# Antibody recognition of the sulfur carrier protein ThiS

The site on bacterial ThiS posed a mixed chemical problem. A binder had to cover exposed aliphatic side chains, accommodate the charges among them, and engage a glycine-rich C-terminal tail that offered little except backbone. No design was made or assayed, and all structures and binding outcomes were computed.

The target sequence was: MTLTVNGEPHPWREGLTVAALLEEKTFSFPLKIVLVNKRLVKKGEQSATLLEDGDVVEVVHLIGGG

The starting antibody Fv was: VH: EVQLVESGGGLVQPGGSLKLSCAASGFIDDDNWYHWVRQASGKGLEWVGRIMSKAVGYATAYAASMRGRLTISRDDSKNTAFLQMNSLKSDDTAMYYCVIKEGVEYNQWGQGTLVTVSS VL: DIVMTQSPLSLSVTPGEPASISCRSSQSLQVGPYLSLLEWYLQKPGQSPQPLIYLSSKRTSGVPDRFSGSGSGTDFTLKIIRVEAEDAGTYYCMQTAGLTSTFGQGTRLEIK

Structure prediction before any mutation:
Amino acid sequence: MTLTVNGEPHPWREGLTVAALLEEKTFSFPLKIVLVNKRLVKKGEQSATLLEDGDVVEVVHLIGGG
Amino acid sequence: EVQLVESGGGLVQPGGSLKLSCAASGFIDDDNWYHWVRQASGKGLEWVGRIMSKAVGYATAYAASMRGRLTISRDDSKNTAFLQMNSLKSDDTAMYYCVIKEGVEYNQWGQGTLVTVSS
Amino acid sequence: DIVMTQSPLSLSVTPGEPASISCRSSQSLQVGPYLSLLEWYLQKPGQSPQPLIYLSSKRTSGVPDRFSGSGSGTDFTLKIIRVEAEDAGTYYCMQTAGLTSTFGQGTRLEIK
Repeated sequence: MTLTVNGEPHPWREGLTVAALLEEKTFSFPLKIVLVNKRLVKKGEQSATLLEDGDVVEVVHLIGGG
Repeated sequence: EVQLVESGGGLVQPGGSLKLSCAASGFIDDDNWYHWVRQASGKGLEWVGRIMSKAVGYATAYAASMRGRLTISRDDSKNTAFLQMNSLKSDDTAMYYCVIKEGVEYNQWGQGTLVTVSS
Repeated sequence: DIVMTQSPLSLSVTPGEPASISCRSSQSLQVGPYLSLLEWYLQKPGQSPQPLIYLSSKRTSGVPDRFSGSGSGTDFTLKIIRVEAEDAGTYYCMQTAGLTSTFGQGTRLEIK
């Protein structure tokens, strides 16, 4: 049971949230755009947004002009 | 909601300096960036620069036309950003806006503070 | 800095008619496979600019659905399906993809 993060497989488990995923991936840059199945997941939603088996997650770090 | 109030504008002679302030109030996420944007009378918007959050070392960037004459700083204990401008020229005359951005979806503008550079 | 070019620079539209504003960047604004870091703003006369669109196509909270953004890479469009009198003002695109940000030169929309 896996999901995809930036094109790479990641283990999925029941109860996994977007916030927990970001912590597990140790993304070091604090400003991120997070998409789940092409849908934006806003920062305020991430701790309550559950991931499902087979989800496609894309994380883009904001390092430019903002 | 965040409210922004700019201050420190006024009349200054060419070659002079000014320090603008942007006081933020309300609920403020600790992962915010402050931007400065200016607009000369009857002209378009011009991005001046920004300062990132503490988490990314308060990194700054400046528009090429302004580089070397500006310093953006912030004091998180006062929820305030600053724009120090040096070697002012008449074409720096503009309304200066402060903008706070949080994430990709939230941005809030102040009402601006007018800077006039004239002898 | 990335150059942003808007067209037209001015247009006059009858109420209820559509309006379309183009924005072109000198470099790609794409981040990831389908996101573009492009914003649209409206500045009504005598006011601070207000955000309309972020990520090239997403409406900011409170923005009417008659506004839509589209495009990717270097070519972007803001459309207003049926222009209303309150839509008058100057529209700006802004890129946030580069180390610095830059605005387009603005498009003044007048309502006949």

Residues were numbered sequentially along each chain. Each step was compared with the baseline, the best design up to that point.

## The rim of the site

Put simply, light K58L + S101G was predicted to stick to the target about as tightly as before. Light Lys58 had rested against target Leu40, whereas leucine made no stable contact, and light position 101 remained at the fringe of the tail. Heavy Glu105 picked up target Leu40 while heavy Trp33 lost target Gly65. The starting design remained the baseline.

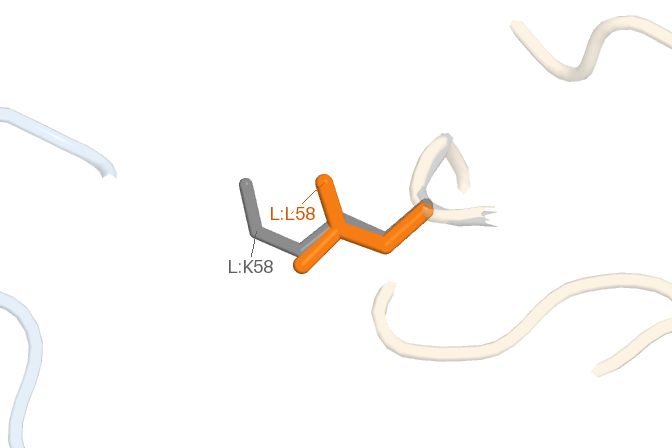
Light K58L, with the old binder overlaid on the new pose, the old side chain gray and the new one orange; no target residue (blue in other close-ups) is near enough to be drawn. Only one of the repeated predictions is pictured each time, with dashes for its possible hydrogen bonds; a bond that most other predictions lack is treated as absent in the text.

After heavy A55I + light L35F + light T100N, the modelled interface was about as stable as before. Light Phe35 covered target Ile33 and Leu35 as leucine had, consistent with one nonpolar group replacing another. Heavy position 55 lost target Pro30, light position 100 left the tail, and heavy Arg50 lost its hydrogen bond to target Gly64, while light Val31 reached target Leu62. The changes were dropped.

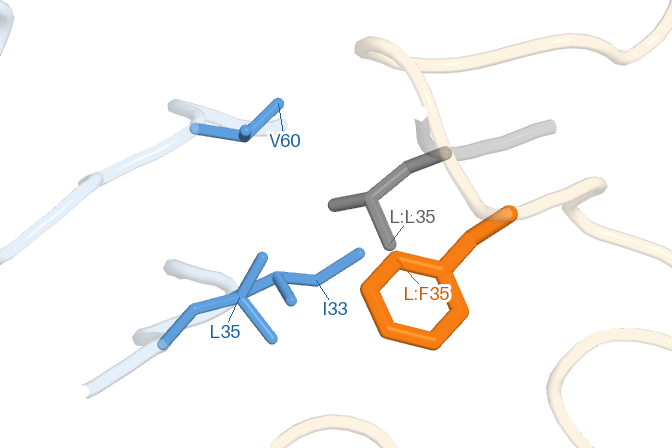
Light L35F beside target Ile33, Leu35 and Val60.

Light Y34E + L99M looked neutral in the predictions and was not kept. Light Tyr34 had lain against target Leu35, Lys38 and Glu58, hydrogen-bonding to the last. Glutamate retained none of this, and light Met99 lost leucine's faint touch on the tail. The contacts did not explain why these losses were tolerated.

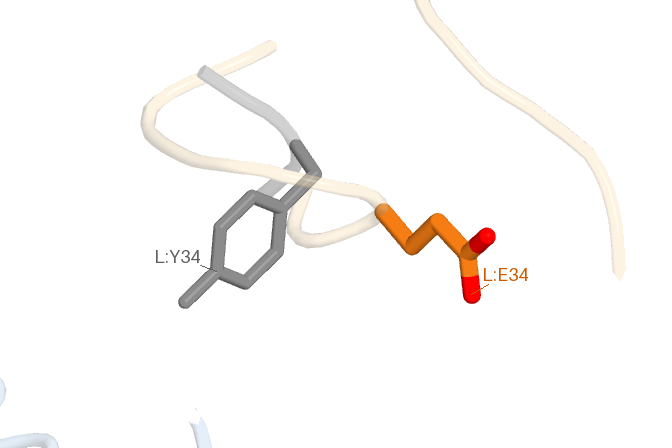
Light Y34E, with the old binder overlaid on the new pose and no target residue near enough to be drawn.

Heavy M52I + light Y54F + light L99T was expected to bind much like the baseline, which stayed in place. Heavy position 52 lost its marginal contact with target Ile63 and Gly64, and light Phe54 only grazed target Leu40, where tyrosine had packed. Light Thr99 brushed the tail as leucine had, suggesting little preference there.

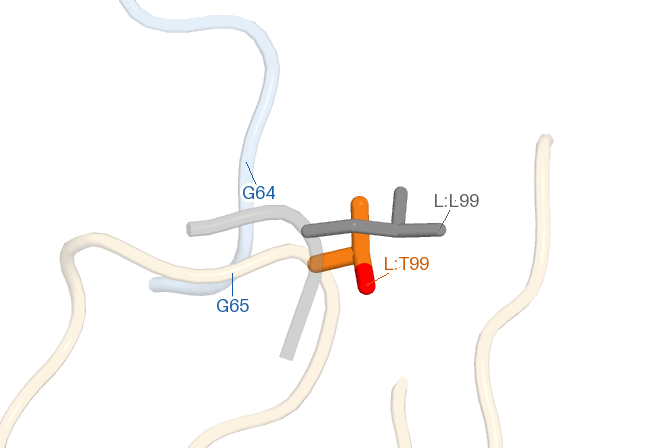
Light L99T near target Gly64 and Gly65.

## Heavy CDR3 and the glycine tail

With heavy V104N, the predicted hold on the target loosened, and the change was rejected. Valine had sat against target Ile33 and Leu62. The variant could not be placed reliably, so its contacts were uncertain, but an amide on this hydrocarbon patch would probably have given up water without finding hydrogen-bond partners.

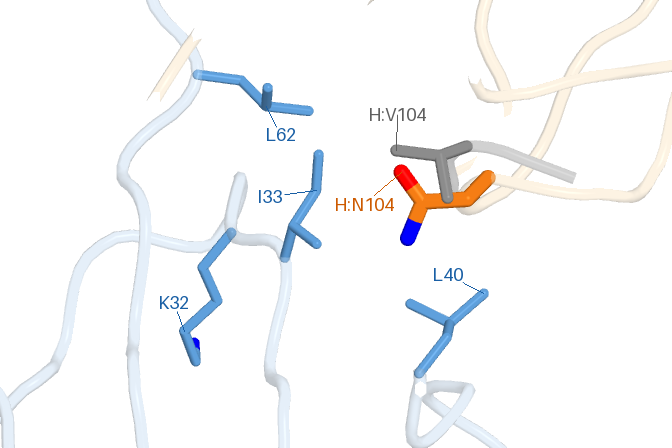
Heavy V104N with target Lys32, Ile33, Leu40 and Leu62.

When introduced together, heavy V56I + light Y54F + light T96N had no clear effect on predicted binding. Heavy Ile56 still met target Pro30, and light Phe54 packed on target Leu40, suggesting that the tyrosine hydroxyl was dispensable. Light position 96 exchanged packing on target Gly66 for a hydrogen bond between their backbones. None was carried forward.

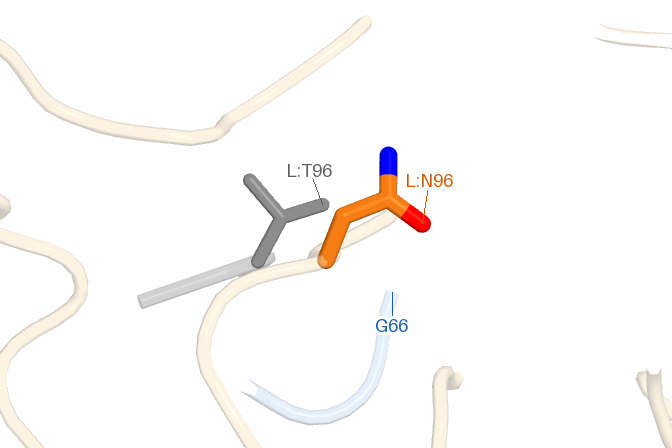
Light T96N beside target Gly66.

Heavy G103S made the binder stick more tightly in the model and became the baseline. Glycine had made no lasting contact, whereas serine lay against target Lys43. Heavy Glu102 also gained a backbone hydrogen bond to that lysine, heavy Lys101 packed on target Gly66, and light Ser101 bonded to the backbone of target Gly65. Because serine restricts the backbone more than glycine does, this spread of gains suggested a better-ordered loop.

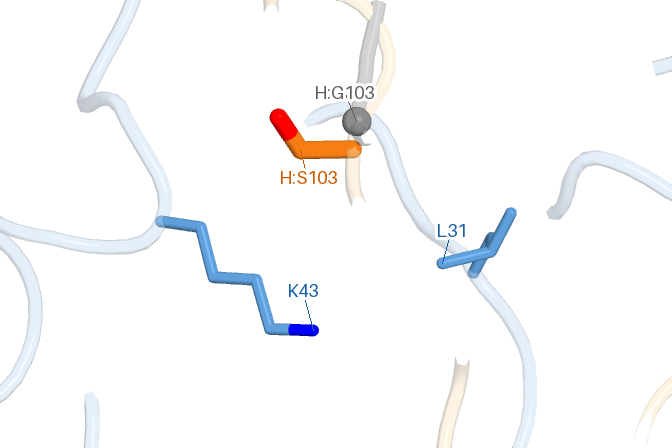
Heavy G103S with target Leu31 and Lys43.

The computed interface after heavy E105D + light G32H + light A97L was plausibly more stable, and all three changes entered the baseline. Heavy Asp105 stayed against target Lys42 but lost glutamate's hydrogen bond to the backbone of target Lys43. Light His32, replacing an unengaged glycine, packed on target Leu35 and hydrogen-bonded to target Glu58, while light Leu97 newly skimmed the tail. Heavy Trp33 traded target Leu62 for Pro30, heavy Met52 left target Ile63, and heavy Val104 left target Ile33. Histidine, with a flat ring and a hydrogen-bond donor, suited this mixed surface, although its contribution was not isolated.

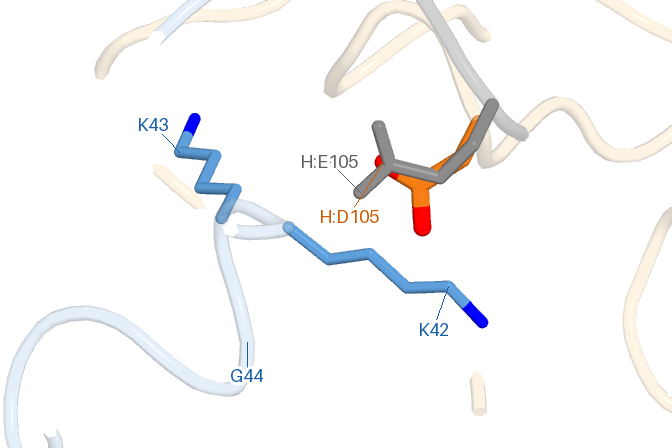
Heavy E105D with target Lys42, Lys43 and Gly44.

Light L99P appeared to make no difference to predicted binding and was set aside. Proline, like leucine, lay just within reach of target Gly64 and Gly65. Together with the methionine and threonine variants, this suggested a permissive position.

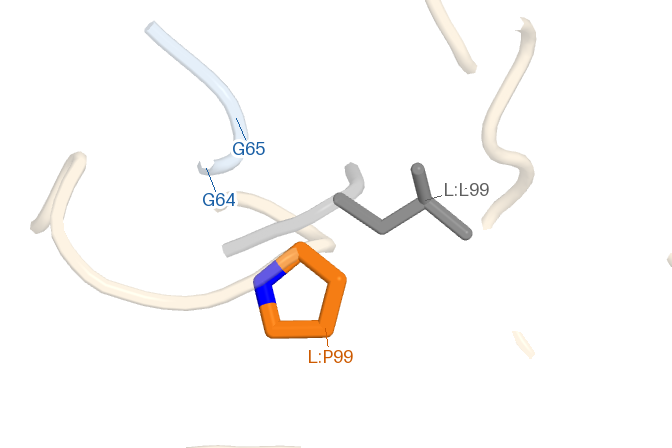
Light L99P near target Gly64 and Gly65.

Heavy R50T + light L97Q and the baseline were predicted to bind about equally, so the baseline stood. The shorter heavy Thr50 lost arginine's hydrogen bond to the backbone of target Gly64, light Gln97 lost touch with the tail, and heavy Trp33 left target Pro30. The arginine bond thus seemed inessential, perhaps because water could replace it.

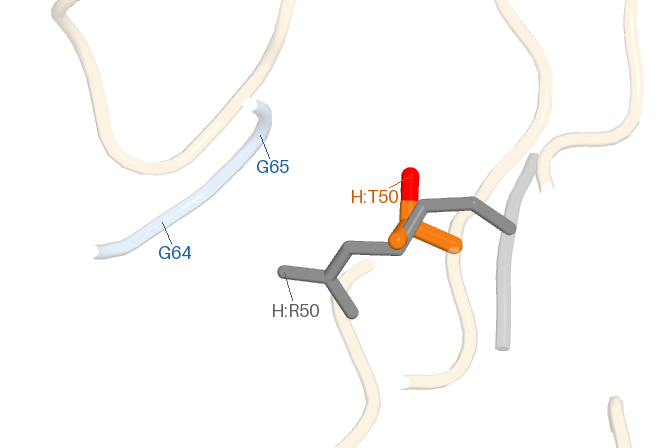
Heavy R50T with target Gly64 and Gly65.

## The strand face and the lysine edge

With light L35V, the modelled hold was essentially unchanged, and leucine was retained. The side chain's contact shifted from target Leu35 to Ile33. Light Val31 and His32 reached target Val60, and the histidine also packed on target Glu58, while light Thr96 lost a backbone hydrogen bond to target Gly66. Neighbours may have compensated for the smaller side chain.

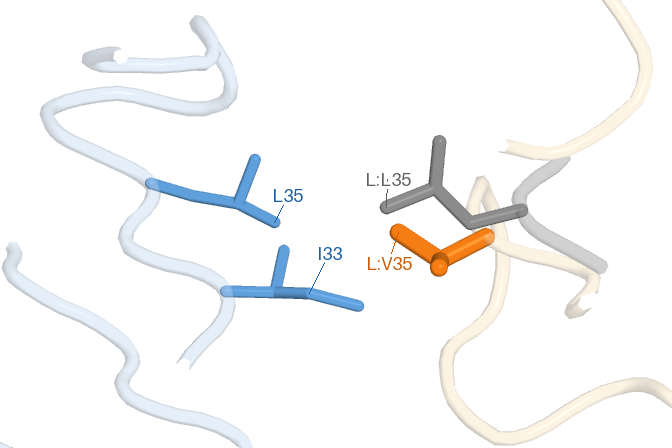
Light L35V against target Ile33 and Leu35.

Introducing heavy D31E + heavy S103T + light Y54W impaired predicted binding, and the set was discarded. Heavy Glu31 kept target Pro30 and added a salt bridge to target Lys43, and light Trp54 still covered target Leu40. However, heavy Thr103 met target Leu31 instead of Lys43, heavy Glu102 lost its backbone bond to that lysine, and heavy Trp33 left target Pro30. Branching at heavy position 103 may have displaced the loop, but no single change could be blamed.

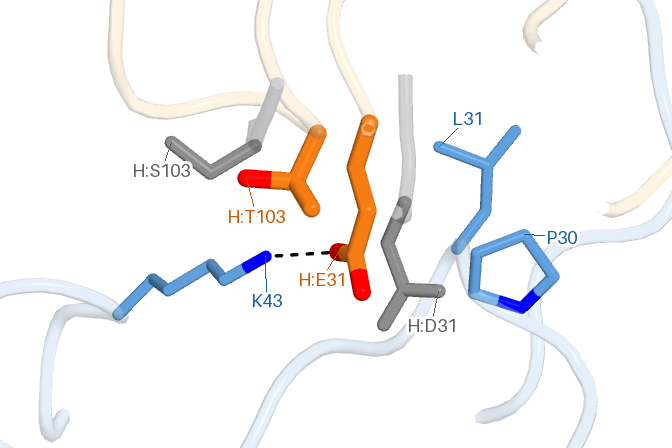
Heavy S103T and D31E with target Pro30, Leu31 and Lys43.

Light L35W was predicted to make the binder stick less tightly and was not adopted. Tryptophan touched both target Ile33 and Leu35, where leucine had touched only the latter, so the contacts did not explain the decline. Since valine and, alongside other changes, phenylalanine had been tolerated, the indole may have been too bulky.

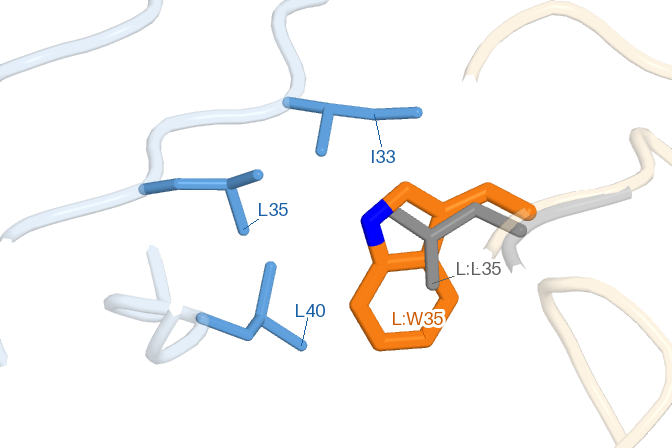
Light L35W with target Ile33, Leu35 and Leu40.

After light K58Y, the modelled interface was plausibly more stable, and tyrosine joined the baseline. Both residues packed on target Leu40, and light His32 gained packing on target Glu58. The ring probably offered a broader, firmer surface than the flexible lysine. Hydrophobicity alone seemed insufficient, since the earlier leucine had not maintained this contact.

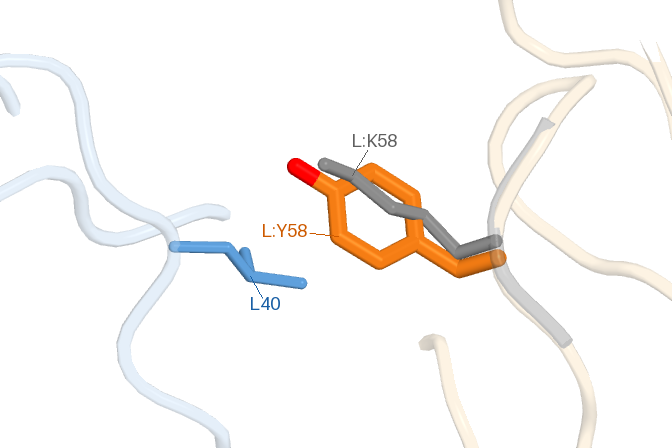
Light K58Y against target Leu40.

## Between the proline loop and the tail

Heavy W33I + K101R looked like an improvement in predicted binding and became the baseline. Heavy Ile33 kept target Pro30, Leu31 and Gly65 but gave up tryptophan's contacts with target Phe29 and Gly66. Heavy Arg101 preserved lysine's packing and hydrogen bond on target Gly66 and also reached target Leu31. Heavy His35 gained a bond to the Gly66 backbone, and heavy Met52 packed on target Pro30 and Gly65. Removing the indole may have made room for arginine and its neighbours, though the changes were never separated.

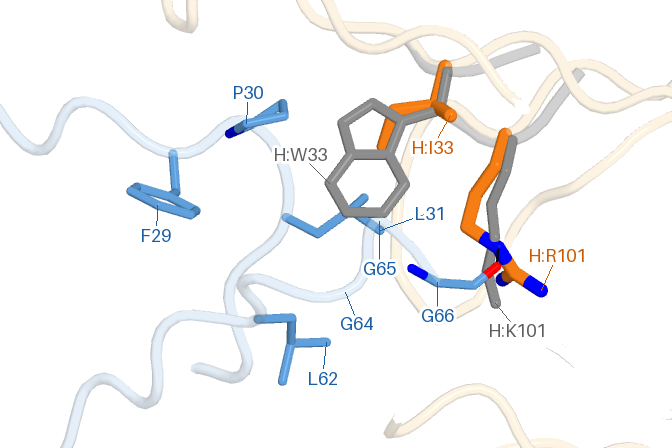
Heavy W33I and K101R with target Phe29, Pro30, Leu31, Leu62 and Gly64 to Gly66.

## What the site favored

The best design combined heavy W33I + K101R + G103S + E105D with light G32H + K58Y + A97L. It was predicted to bind far better than the start, through a confidently modelled interface.

Its sequence was: VH: EVQLVESGGGLVQPGGSLKLSCAASGFIDDDNIYHWVRQASGKGLEWVGRIMSKAVGYATAYAASMRGRLTISRDDSKNTAFLQMNSLKSDDTAMYYCVIRESVDYNQWGQGTLVTVSS VL: DIVMTQSPLSLSVTPGEPASISCRSSQSLQVHPYLSLLEWYLQKPGQSPQPLIYLSSYRTSGVPDRFSGSGSGTDFTLKIIRVEAEDAGTYYCMQTLGLTSTFGQGTRLEIK

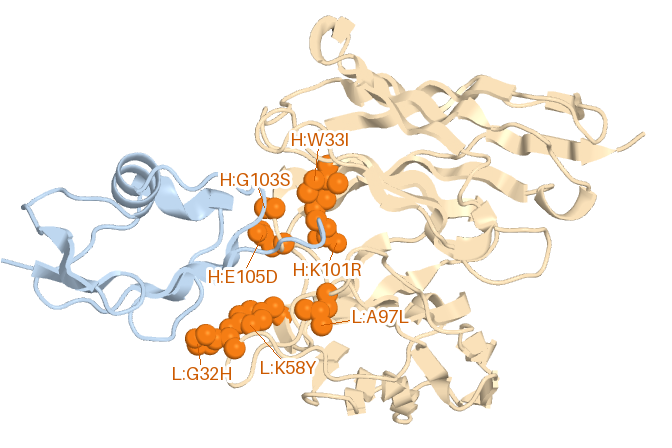
The final complex, with the target pale blue, the binder pale orange and side chains differing from the start as orange spheres.

The predictions favored moderately sized nonpolar side chains over the target's aliphatic surface: light Leu35, Leu37 and Leu55 over target Leu35, Leu62 and Ile33, and heavy Ile33, Met52 and Val56 around target Pro30. Target Leu40 was best served by aromatic rings at light positions 54 and 58, and the mixed patch at target Leu35 and Glu58 suited light His32.

At the tail, the models favored hydrogen-bond donors to the backbone, notably heavy His35 and Arg101, while heavy Arg50 and light Leu99 appeared replaceable. At target Lys42 and Lys43, they favored the acidic heavy Asp105 and Asp29, with a small serine at heavy position 103 and a backbone bond from heavy Glu102. They disfavored asparagine at heavy position 104, tryptophan at light position 35, and the joint enlargement of heavy positions 31 and 103 and light position 54, even though it added a salt bridge.